# Antibody recognition of a charged helix and its adjoining loop

A surface rich in charged side chains poses a chemical problem: a binder must displace their water while compensating their charges. On this ATP-binding protein from Pseudomonadota, the site combines such a helix with an adjoining loop and the N-terminus. All structures and outcomes here are computed, and none of these antibodies has been made or assayed.

Target sequence: MKETIMNTADMVIHVHPELDAQARTDLERKLMGHVGVDCAEFDHLPHPHSLMVKYDPDAVEGMELLQMVRKLDPVASMVGL

Starting Fv: VH: QVQLVQSGAEVKKPGSSVKVSCKASGGSLSKLFISWVRQAPGQGLEWMGWIDPFEGKTNYAQKFQGRVIITADESSNTAYMELNSLKSEDTAVYYCAKVYIVFDVDDRKFYPNMIGIWGQGTMVTVSS VL: DIVLTQTPLSLPVSLGDQASISCRSSQSVLDVEGDDTLHWYLQKPGQSPKLLIYKVSNRLSGVPDRFSGSGSGTDFTLKISRVEAEDLGVYFCSQTDASQLITFGAGTKLELK

Co-folded model of the target and the binder:
């Protein structure tokens, strides 16, 4: 089996400001534990409710990751479009 | 991508202990479950246990219960496996590996899914 | 507590052959999400095992499409449509049960005739 070059995509998700630190940590671990996710970290001040996700789009869809976040915060949104 | 780098080969006498290290890079150890698996020469894979460093929770295979200690040190981003009371049949390559996880929303707990990225392995030879 | 039985234990092939490897579990392998937690690994000589297919049929990024997984219940199969030299090695099935224990099959050695 040859190692291939992995593709990486970036996504920023805004979550509700009232999600507490435990919920934000749970989201980081949930995403980081999913196959295809390289990085899932909330930003620091001034934007502590912006979740940055780096992932392999061939292994998992961006919308699937957003729906995982929306199970905890139904109004979570992807930055940009 | 998380990468796991293990400590070097060891030669041990029966009755002694070994402690193998597994350093994570490319991600925080506290966000990962880490599993340890061994493989005796010419044999199959034998799961030893896993650790959730965030919760401090471990789970060991019954065969190793009482002999194996799996720990993690967040400050050094390193997991450890210690095997005590070594015997010649403990001669094997010892692997650490990242375990992908699932989150159960009902109880808000993380559970192991499948082993993903493996370390390079550490040969431990037990001989007199 | 779950036993995975792989057959065959040795599978001699010529390059270009189709190959089929079976893994039978002693009981259901469903996880908390309702997915079958049956996975396939390849260990090439002198290397660490590598994940090929997870949850029965999902190929990991970089795994060629000549690899396919199928099955349900307690019977699962890994197929290679056209064996290449880089596919040689030992294939292991694996699962994580409801008690969060991980187990492996004994392995199937794919080797040249």
């Amino acid at each position: 089996m040859k190692e291939t070059i992995m593709n990486t995509a970036d996504m920023v998700i805004h979550v509700h400001p009232e999600l507490d630190a435990q919920a934000r940590t749970d989201l980081e671990r949930k995403l980081m534990g999913h196959v295809g996710v390289d990085c899932a970290e909330f930003d620091h001040l001034p934007h502590p409710h912006s979740l940055m996700v780096k992932y392999d789009p061939d292994a998992v869809e961006g919308m699937e990751l957003l729906q995982m976040v929306r199970k905890l915060d139904p109004v979570a949104s992807m930055v940009g479009l | 991508q998380v990468q796991l780098v293990q400590s070097g080969a060891e030669v041990k006498k029966p009755g002694s202990s070994v402690k193998v290290s597994c350093k994570a890079s490319g991600g925080s150890l506290s966000k990962l479950f880490i599993s340890w698996v061994r493989q005796a020469p010419g044999q199959g894979l034998e799961w030893m246990g896993w650790i959730d460093p965030f919760e401090g929770k471990t789970n060991y295979a019954q065969k190793f219960q009482g002999r194996v200690i799996i720990t993690a040190d967040e400050s050094s981003n390193t997991a450890y496996m210690e095997l005590n009371s070594l015997k010649s049949e403990d001669t094997a390559v010892y692997y650490c590996a990242k375990v992908y996880i699932v989150f159960d929303v009902d109880d808000r707990k993380f559970y192991p899914n499948m082993i993903g990225i493996w370390g390079q392995g550490t040969m431990v030879t037990v001989s007199s | 507590d779950i036993v995975l039985t792989q057959t065959p234990l040795s599978l001699p092939v010529s390059l270009g052959d189709q190959a089929s490897i079976s893994c039978r579990s002693s009981q259901s392998v469903l996880d908390v999400e309702g997915d079958d937690t049956l996975h396939w690994y390849l260990q090439k000589p002198g290397q660490s095992p590598k994940l090929l297919i997870y949850k029965v049929s999902n190929r990991l990024s970089g795994v060629p499409d000549r690899f396919s997984g199928s099955g349900s219940g307690t019977d699962f199969t890994l197929k290679i449509s056209r064996v290449e030299a880089e596919d040689l090695g030992v294939y292991f099935c694996s699962q994580t049960d409801a008690s969060q224990l991980i187990t492996f099959g004994a392995g199937t050695k794919l080797e040249l005739k």

The prefixes H: and L: mark the binder's heavy and light chains, each numbered sequentially; target residues have no prefix. Each mutant is built from and compared with the reference, the best design so far, and its edits are kept only if it ranks higher.

## The helix face and neighbouring loops

The first mutant combines H:F103Y and L:S61I, where the phenylalanine rests on K30 and the serine hydrogen-bonds to D56. Predicted affinity falls. No reliable pose emerges; isoleucine cannot make the serine's bond, but either edit could be responsible.

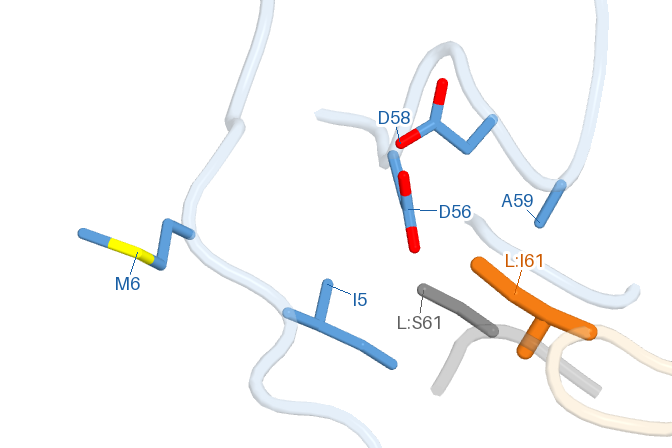
L:S61I near D56 and D58, with the old side chain gray, the new one orange and target residues blue. Here and below, any dashes link polar atoms that lie close in one sampled model; the text goes by what most predictions agree on, which may be fewer bonds.

H:F33L and H:F110Y alter a ring that grazes R29 and another lying across D26, R29 and K30. The pair ranks lower. Its binding geometry is uncertain, leaving the cause open.

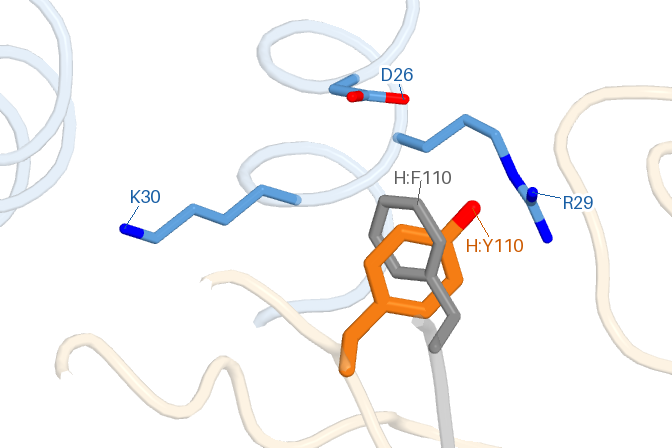
H:F110Y beside D26, R29 and K30, laid onto the reference pose.

Next come H:S30I, H:E55L, H:Y100F and H:V105S. H:E55 forms a salt bridge with R29 and H:Y100 covers G33, H34 and V35, while H:S30 and H:V105 skim R29 and K30, respectively. The result is a predicted loss. Removing a counter-charge for R29 may contribute, though there is no dependable pose to inspect.

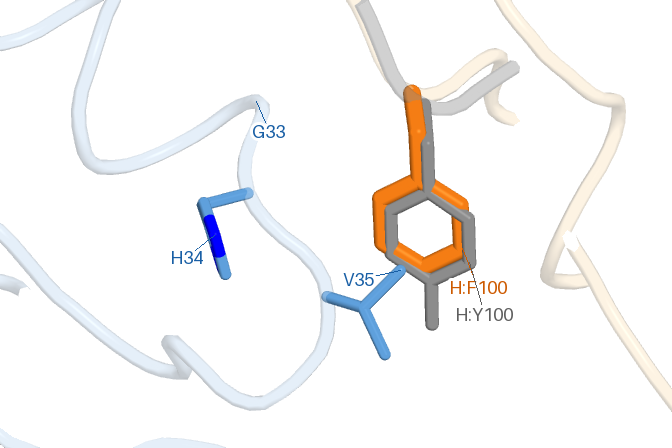
H:Y100F beside G33, H34 and V35.

H:F110W enlarges the ring over D26, R29 and K30, and L:S61K replaces the serine bonded to D56. This mutant ranks lower. It cannot be placed with confidence, so a lysine salt bridge to D56 remains conjecture.

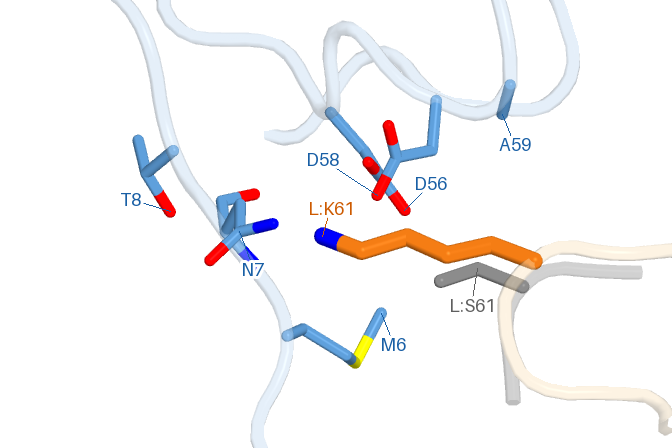
L:S61K near D56 and D58, overlaid on the reference pose.

H:F54L and H:Y100Q remove one ring from T25 and R29 and another from G33, H34 and V35. Predicted affinity drops. The pose is unresolved, but the loss of flat packing surfaces is a plausible cause.

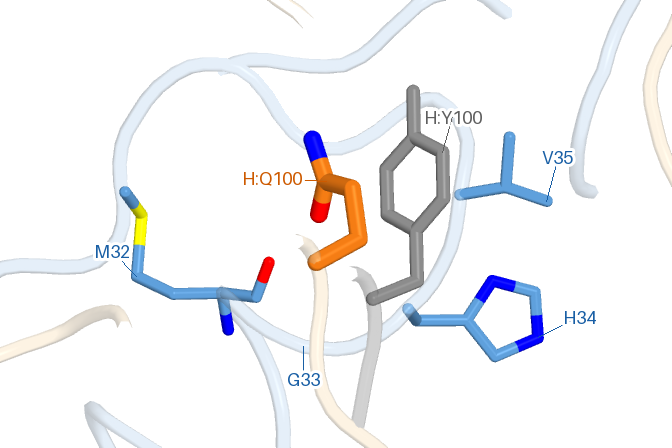
H:Y100Q alongside M32, G33, H34 and V35.

In CDR-H3, H:V99A, H:R108G, H:K109R and H:M114A arrive together. H:R108 pairs with D26, H:M114 brushes V35, and the other two lack steady target contacts. A predicted loss follows. Glycine cannot keep the salt bridge and may loosen the loop, although no trustworthy pose supports either explanation.

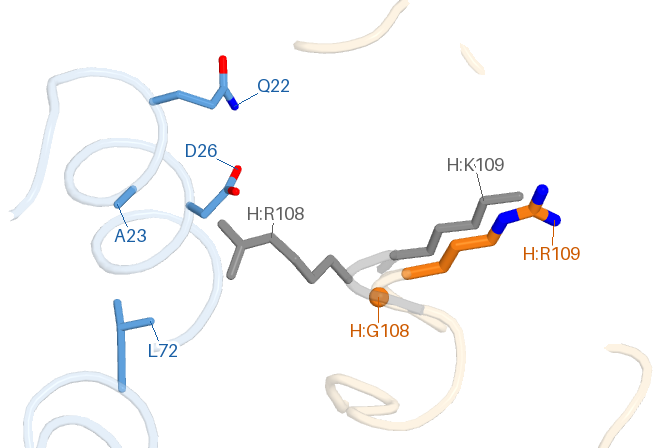
H:R108G and H:K109R near Q22, D26 and L72.

## CDR-H3 and the surrounding helical surface

H:F54Y adds a hydroxyl to the ring on T25 and R29, while H:V105Y replaces a valine that scarcely reaches K30. Predicted affinity rises, and this mutant becomes the reference. H:Y54 retains its packing, and H:Y105 hydrogen-bonds to K30 while lying against K30, K71 and L72. The longer side chain probably helps by reaching a second helix.

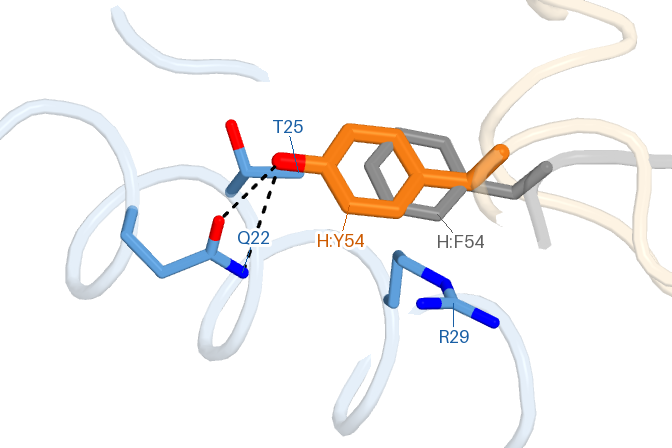
H:F54Y beside Q22, T25 and R29.

H:F103Y and H:F110Q change two rings that meet K30, the latter also covering D26 and R29. The predicted loss is large. No pose is reliable, but more polar groups may be poorly suited to the hydrocarbon stems of R29 and K30.

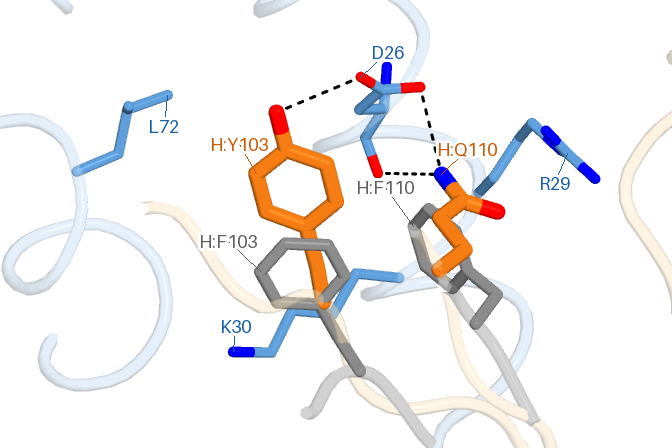
H:F110Q and H:F103Y around D26, R29 and K30.

H:I101T edits a residue that both packs against G33 and shares a backbone hydrogen bond with it. The mutant ranks far higher and is carried forward. The backbone bond survives without the packing, and H:F103 gains contact with D26, while H:K31 loses its salt bridge to E41 and H:Y105 leaves K30. These contacts do not readily explain the gain; a smaller, polar side chain may sit more comfortably beside the target backbone.

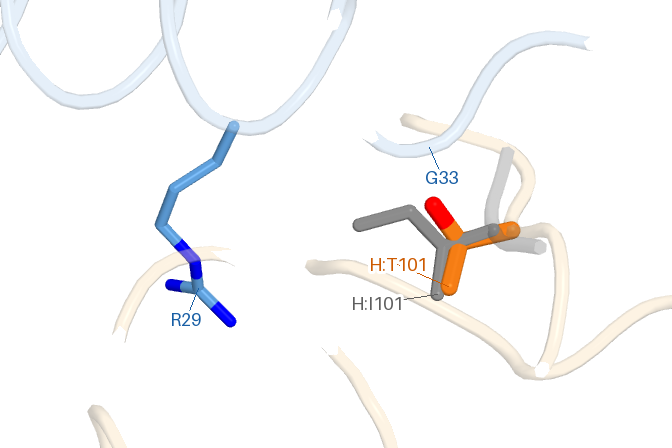
H:I101T next to R29 and G33.

H:Y105V reverts the tyrosine, which now bonds to the M68 backbone and leans on K71 and L72. Predicted affinity falls. Valine only grazes K30 and L72, although H:F103 picks up L72. This isolated edit supports a contribution from tyrosine, probably through its reach and hydroxyl.

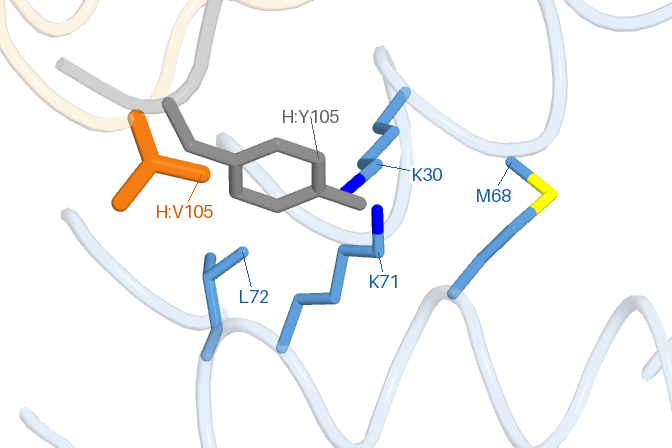
H:Y105V among K30, M68, K71 and L72.

H:T101Y and H:R108F put rings at the position backbone-bonded to G33 and the one paired with D26. The mutant ranks far lower. H:Y101 keeps its backbone bond, adds one to the R29 backbone and packs against R29 and G33, but H:F108 finds no stable partner. H:F103 also leaves D26, and H:Y105 leaves L72. The missing salt bridge, the added bulk or both may outweigh the new contacts.

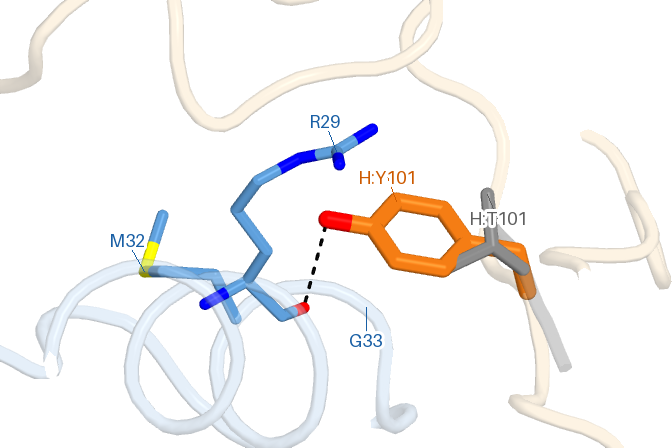
H:T101Y near R29, M32 and G33.

H:G26R replaces a glycine at the fringe of D38, and H:Y100Q replaces the ring on G33, H34 and V35. Predicted affinity falls sharply. In a shifted pose, H:R26 approaches the like-charged K54 and H:Q100 misses H34. Hydrogen bonds to V37 and K30 appear, while those to M68 and D56 vanish. Repulsion and reduced loop coverage are both possible causes.

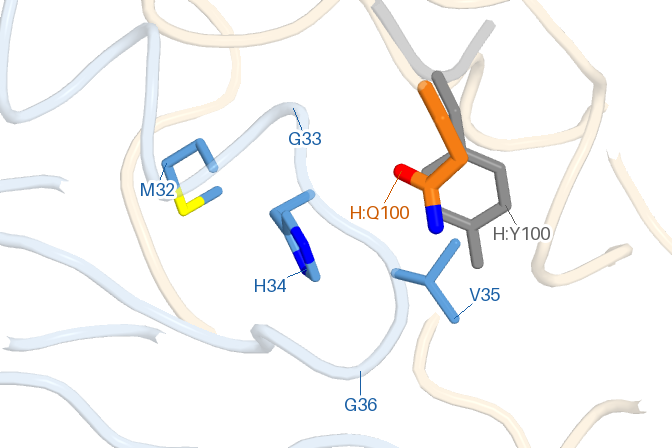
H:Y100Q beside the stretch from M32 to G36.

H:F110Y alone adds a hydroxyl to the ring spanning D26, R29 and K30. It brings a predicted loss. Tyrosine keeps R29 and K30, but both it and H:F103 lose D26, and H:Y105 loses its bond to M68. The hydroxyl seems to disturb the fit of neighbouring rings.

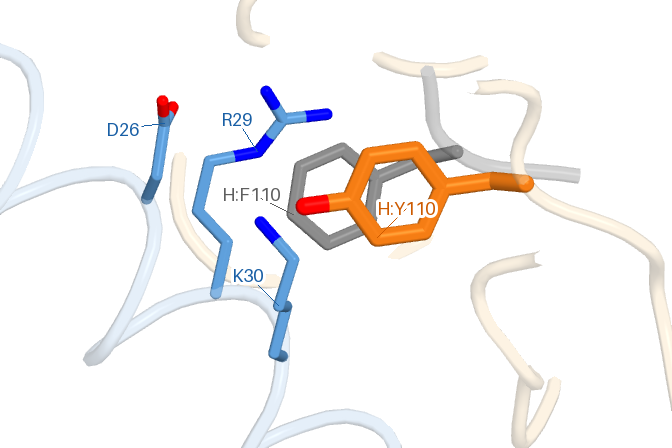
H:F110Y against D26, R29 and K30.

## CDR-H1 and the helix–loop junction

H:S28K, H:K31L, H:L32I and H:V102L are introduced together. H:K31 lies along E28, R29 and M32, forms a salt bridge with E28 and bonds to the A40 backbone. H:L32 just reaches M32, and H:S28 and H:V102 have no persistent contacts. A predicted gain makes this the reference. H:L31 preserves the packing without the polar bonds, H:I32 settles against M32, H:K28 brushes E41 and H:L102 stays unengaged. Better hydrophobic coverage of M32 is a likely reason, though no edit is isolated.

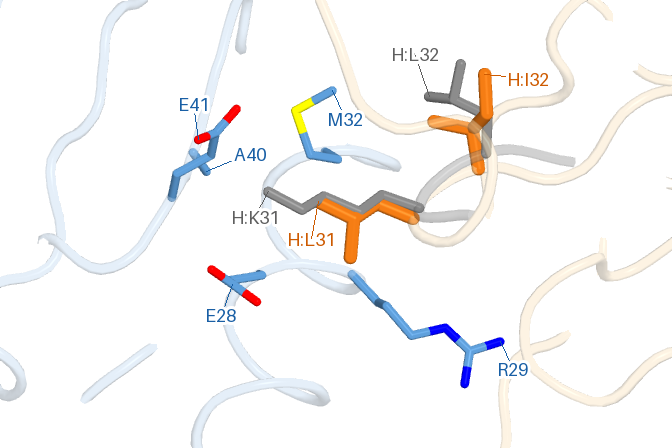
H:K31L and H:L32I near E28, R29 and M32.

Another mutant carries H:L31M, H:D52E, H:F110W and L:L60W. H:L31 contacts E28, R29 and M32, H:D52 pairs with R29, H:F110 spans D26, R29 and K30, and L:L60 skims V35. It ranks much lower. Every replacement is longer or bulkier, suggesting crowding, but the pose is too uncertain to tell.

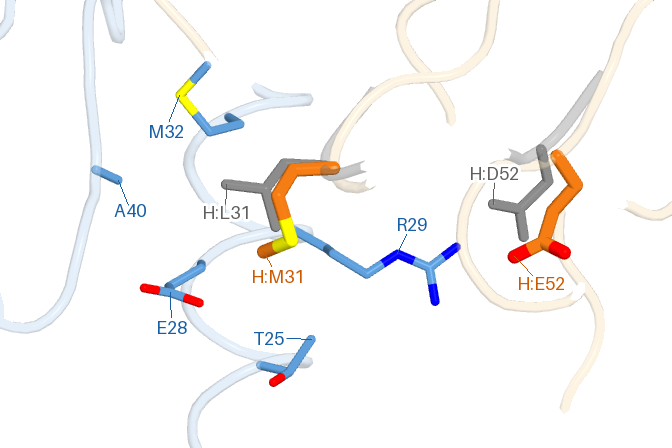
H:L31M and H:D52E near E28, R29 and M32, superimposed on the reference pose.

H:G27L, H:Y54G, H:T101G and H:F110L span the heavy-chain loops. H:G27 grazes M32, H:Y54 bonds to Q22 and covers T25 and R29, H:T101 bonds to G33, and H:F110 rests on D26, R29 and K30. A large predicted loss results. H:L27 packs against M32 and H:G101 keeps the backbone bond, but H:G54 disengages and H:L110 hardly reaches R29. Stripping both rings from the helix probably dominates.

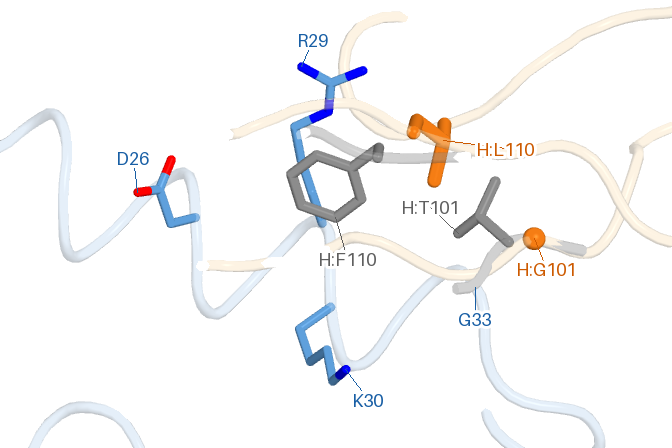
H:F110L and H:T101G with D26, R29, K30 and G33.

H:Y100N shortens the side chain covering G33, H34 and V35. Predicted affinity declines. Asparagine reaches only G33; elsewhere, H:F110 leaves D26 and bonds to the M68 and M1 backbones disappear. A small amide apparently cannot replace the ring's breadth.

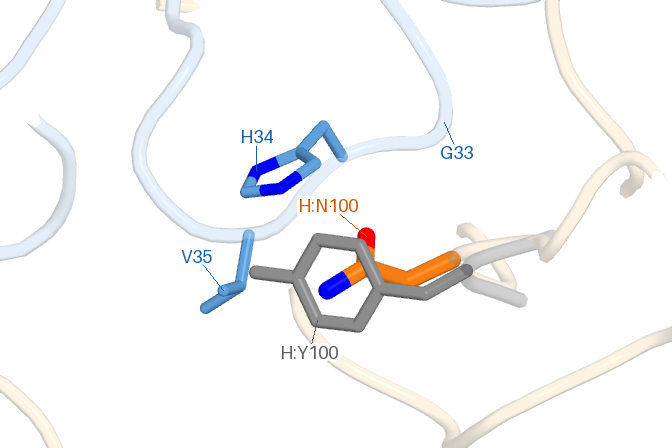
H:Y100N beside G33, H34 and V35.

## The whole interface

The best design carries H:S28K, H:K31L, H:L32I, H:F54Y, H:I101T, H:V102L and H:V105Y. It ranks far above the start, and its interface is predicted with confidence.

Final Fv: VH: QVQLVQSGAEVKKPGSSVKVSCKASGGKLSLIFISWVRQAPGQGLEWMGWIDPYEGKTNYAQKFQGRVIITADESSNTAYMELNSLKSEDTAVYYCAKVYTLFDYDDRKFYPNMIGIWGQGTMVTVSS VL: DIVLTQTPLSLPVSLGDQASISCRSSQSVLDVEGDDTLHWYLQKPGQSPKLLIYKVSNRLSGVPDRFSGSGSGTDFTLKISRVEAEDLGVYFCSQTDASQLITFGAGTKLELK

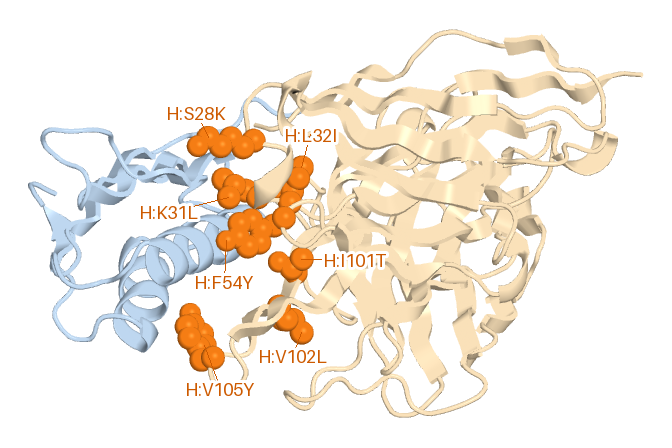
The final complex, with the target pale blue, the binder pale orange and side chains that differ from the start as orange spheres.

The predictions favor a binder that covers the helix with rings while pairing its charges. Phenylalanines at H:103 and H:110 lie over D26 and K30, H:Y54 covers T25 and R29, H:D52 and H:E55 balance R29, and H:R108 balances D26. Single edits support tyrosine at H:100 across the loop, threonine at H:101 beside the G33 backbone, and tyrosine at H:105 reaching M68, K71 and L72. Branched aliphatic residues at H:31 and H:32 appear to suit M32, on evidence from grouped edits only. The unchanged light chain holds M1 and V35 and bonds to D56 through L:S61.

The predictions disfavor replacing H:F110, even with tyrosine, and shrinking H:Y100 or H:Y105. Less certainly, because those edits never occur alone, they also disfavor removing the charged partners of D26 and R29, replacing L:S61, losing the ring at H:54, adding bulk at H:101 and placing positive charge near the target's K54.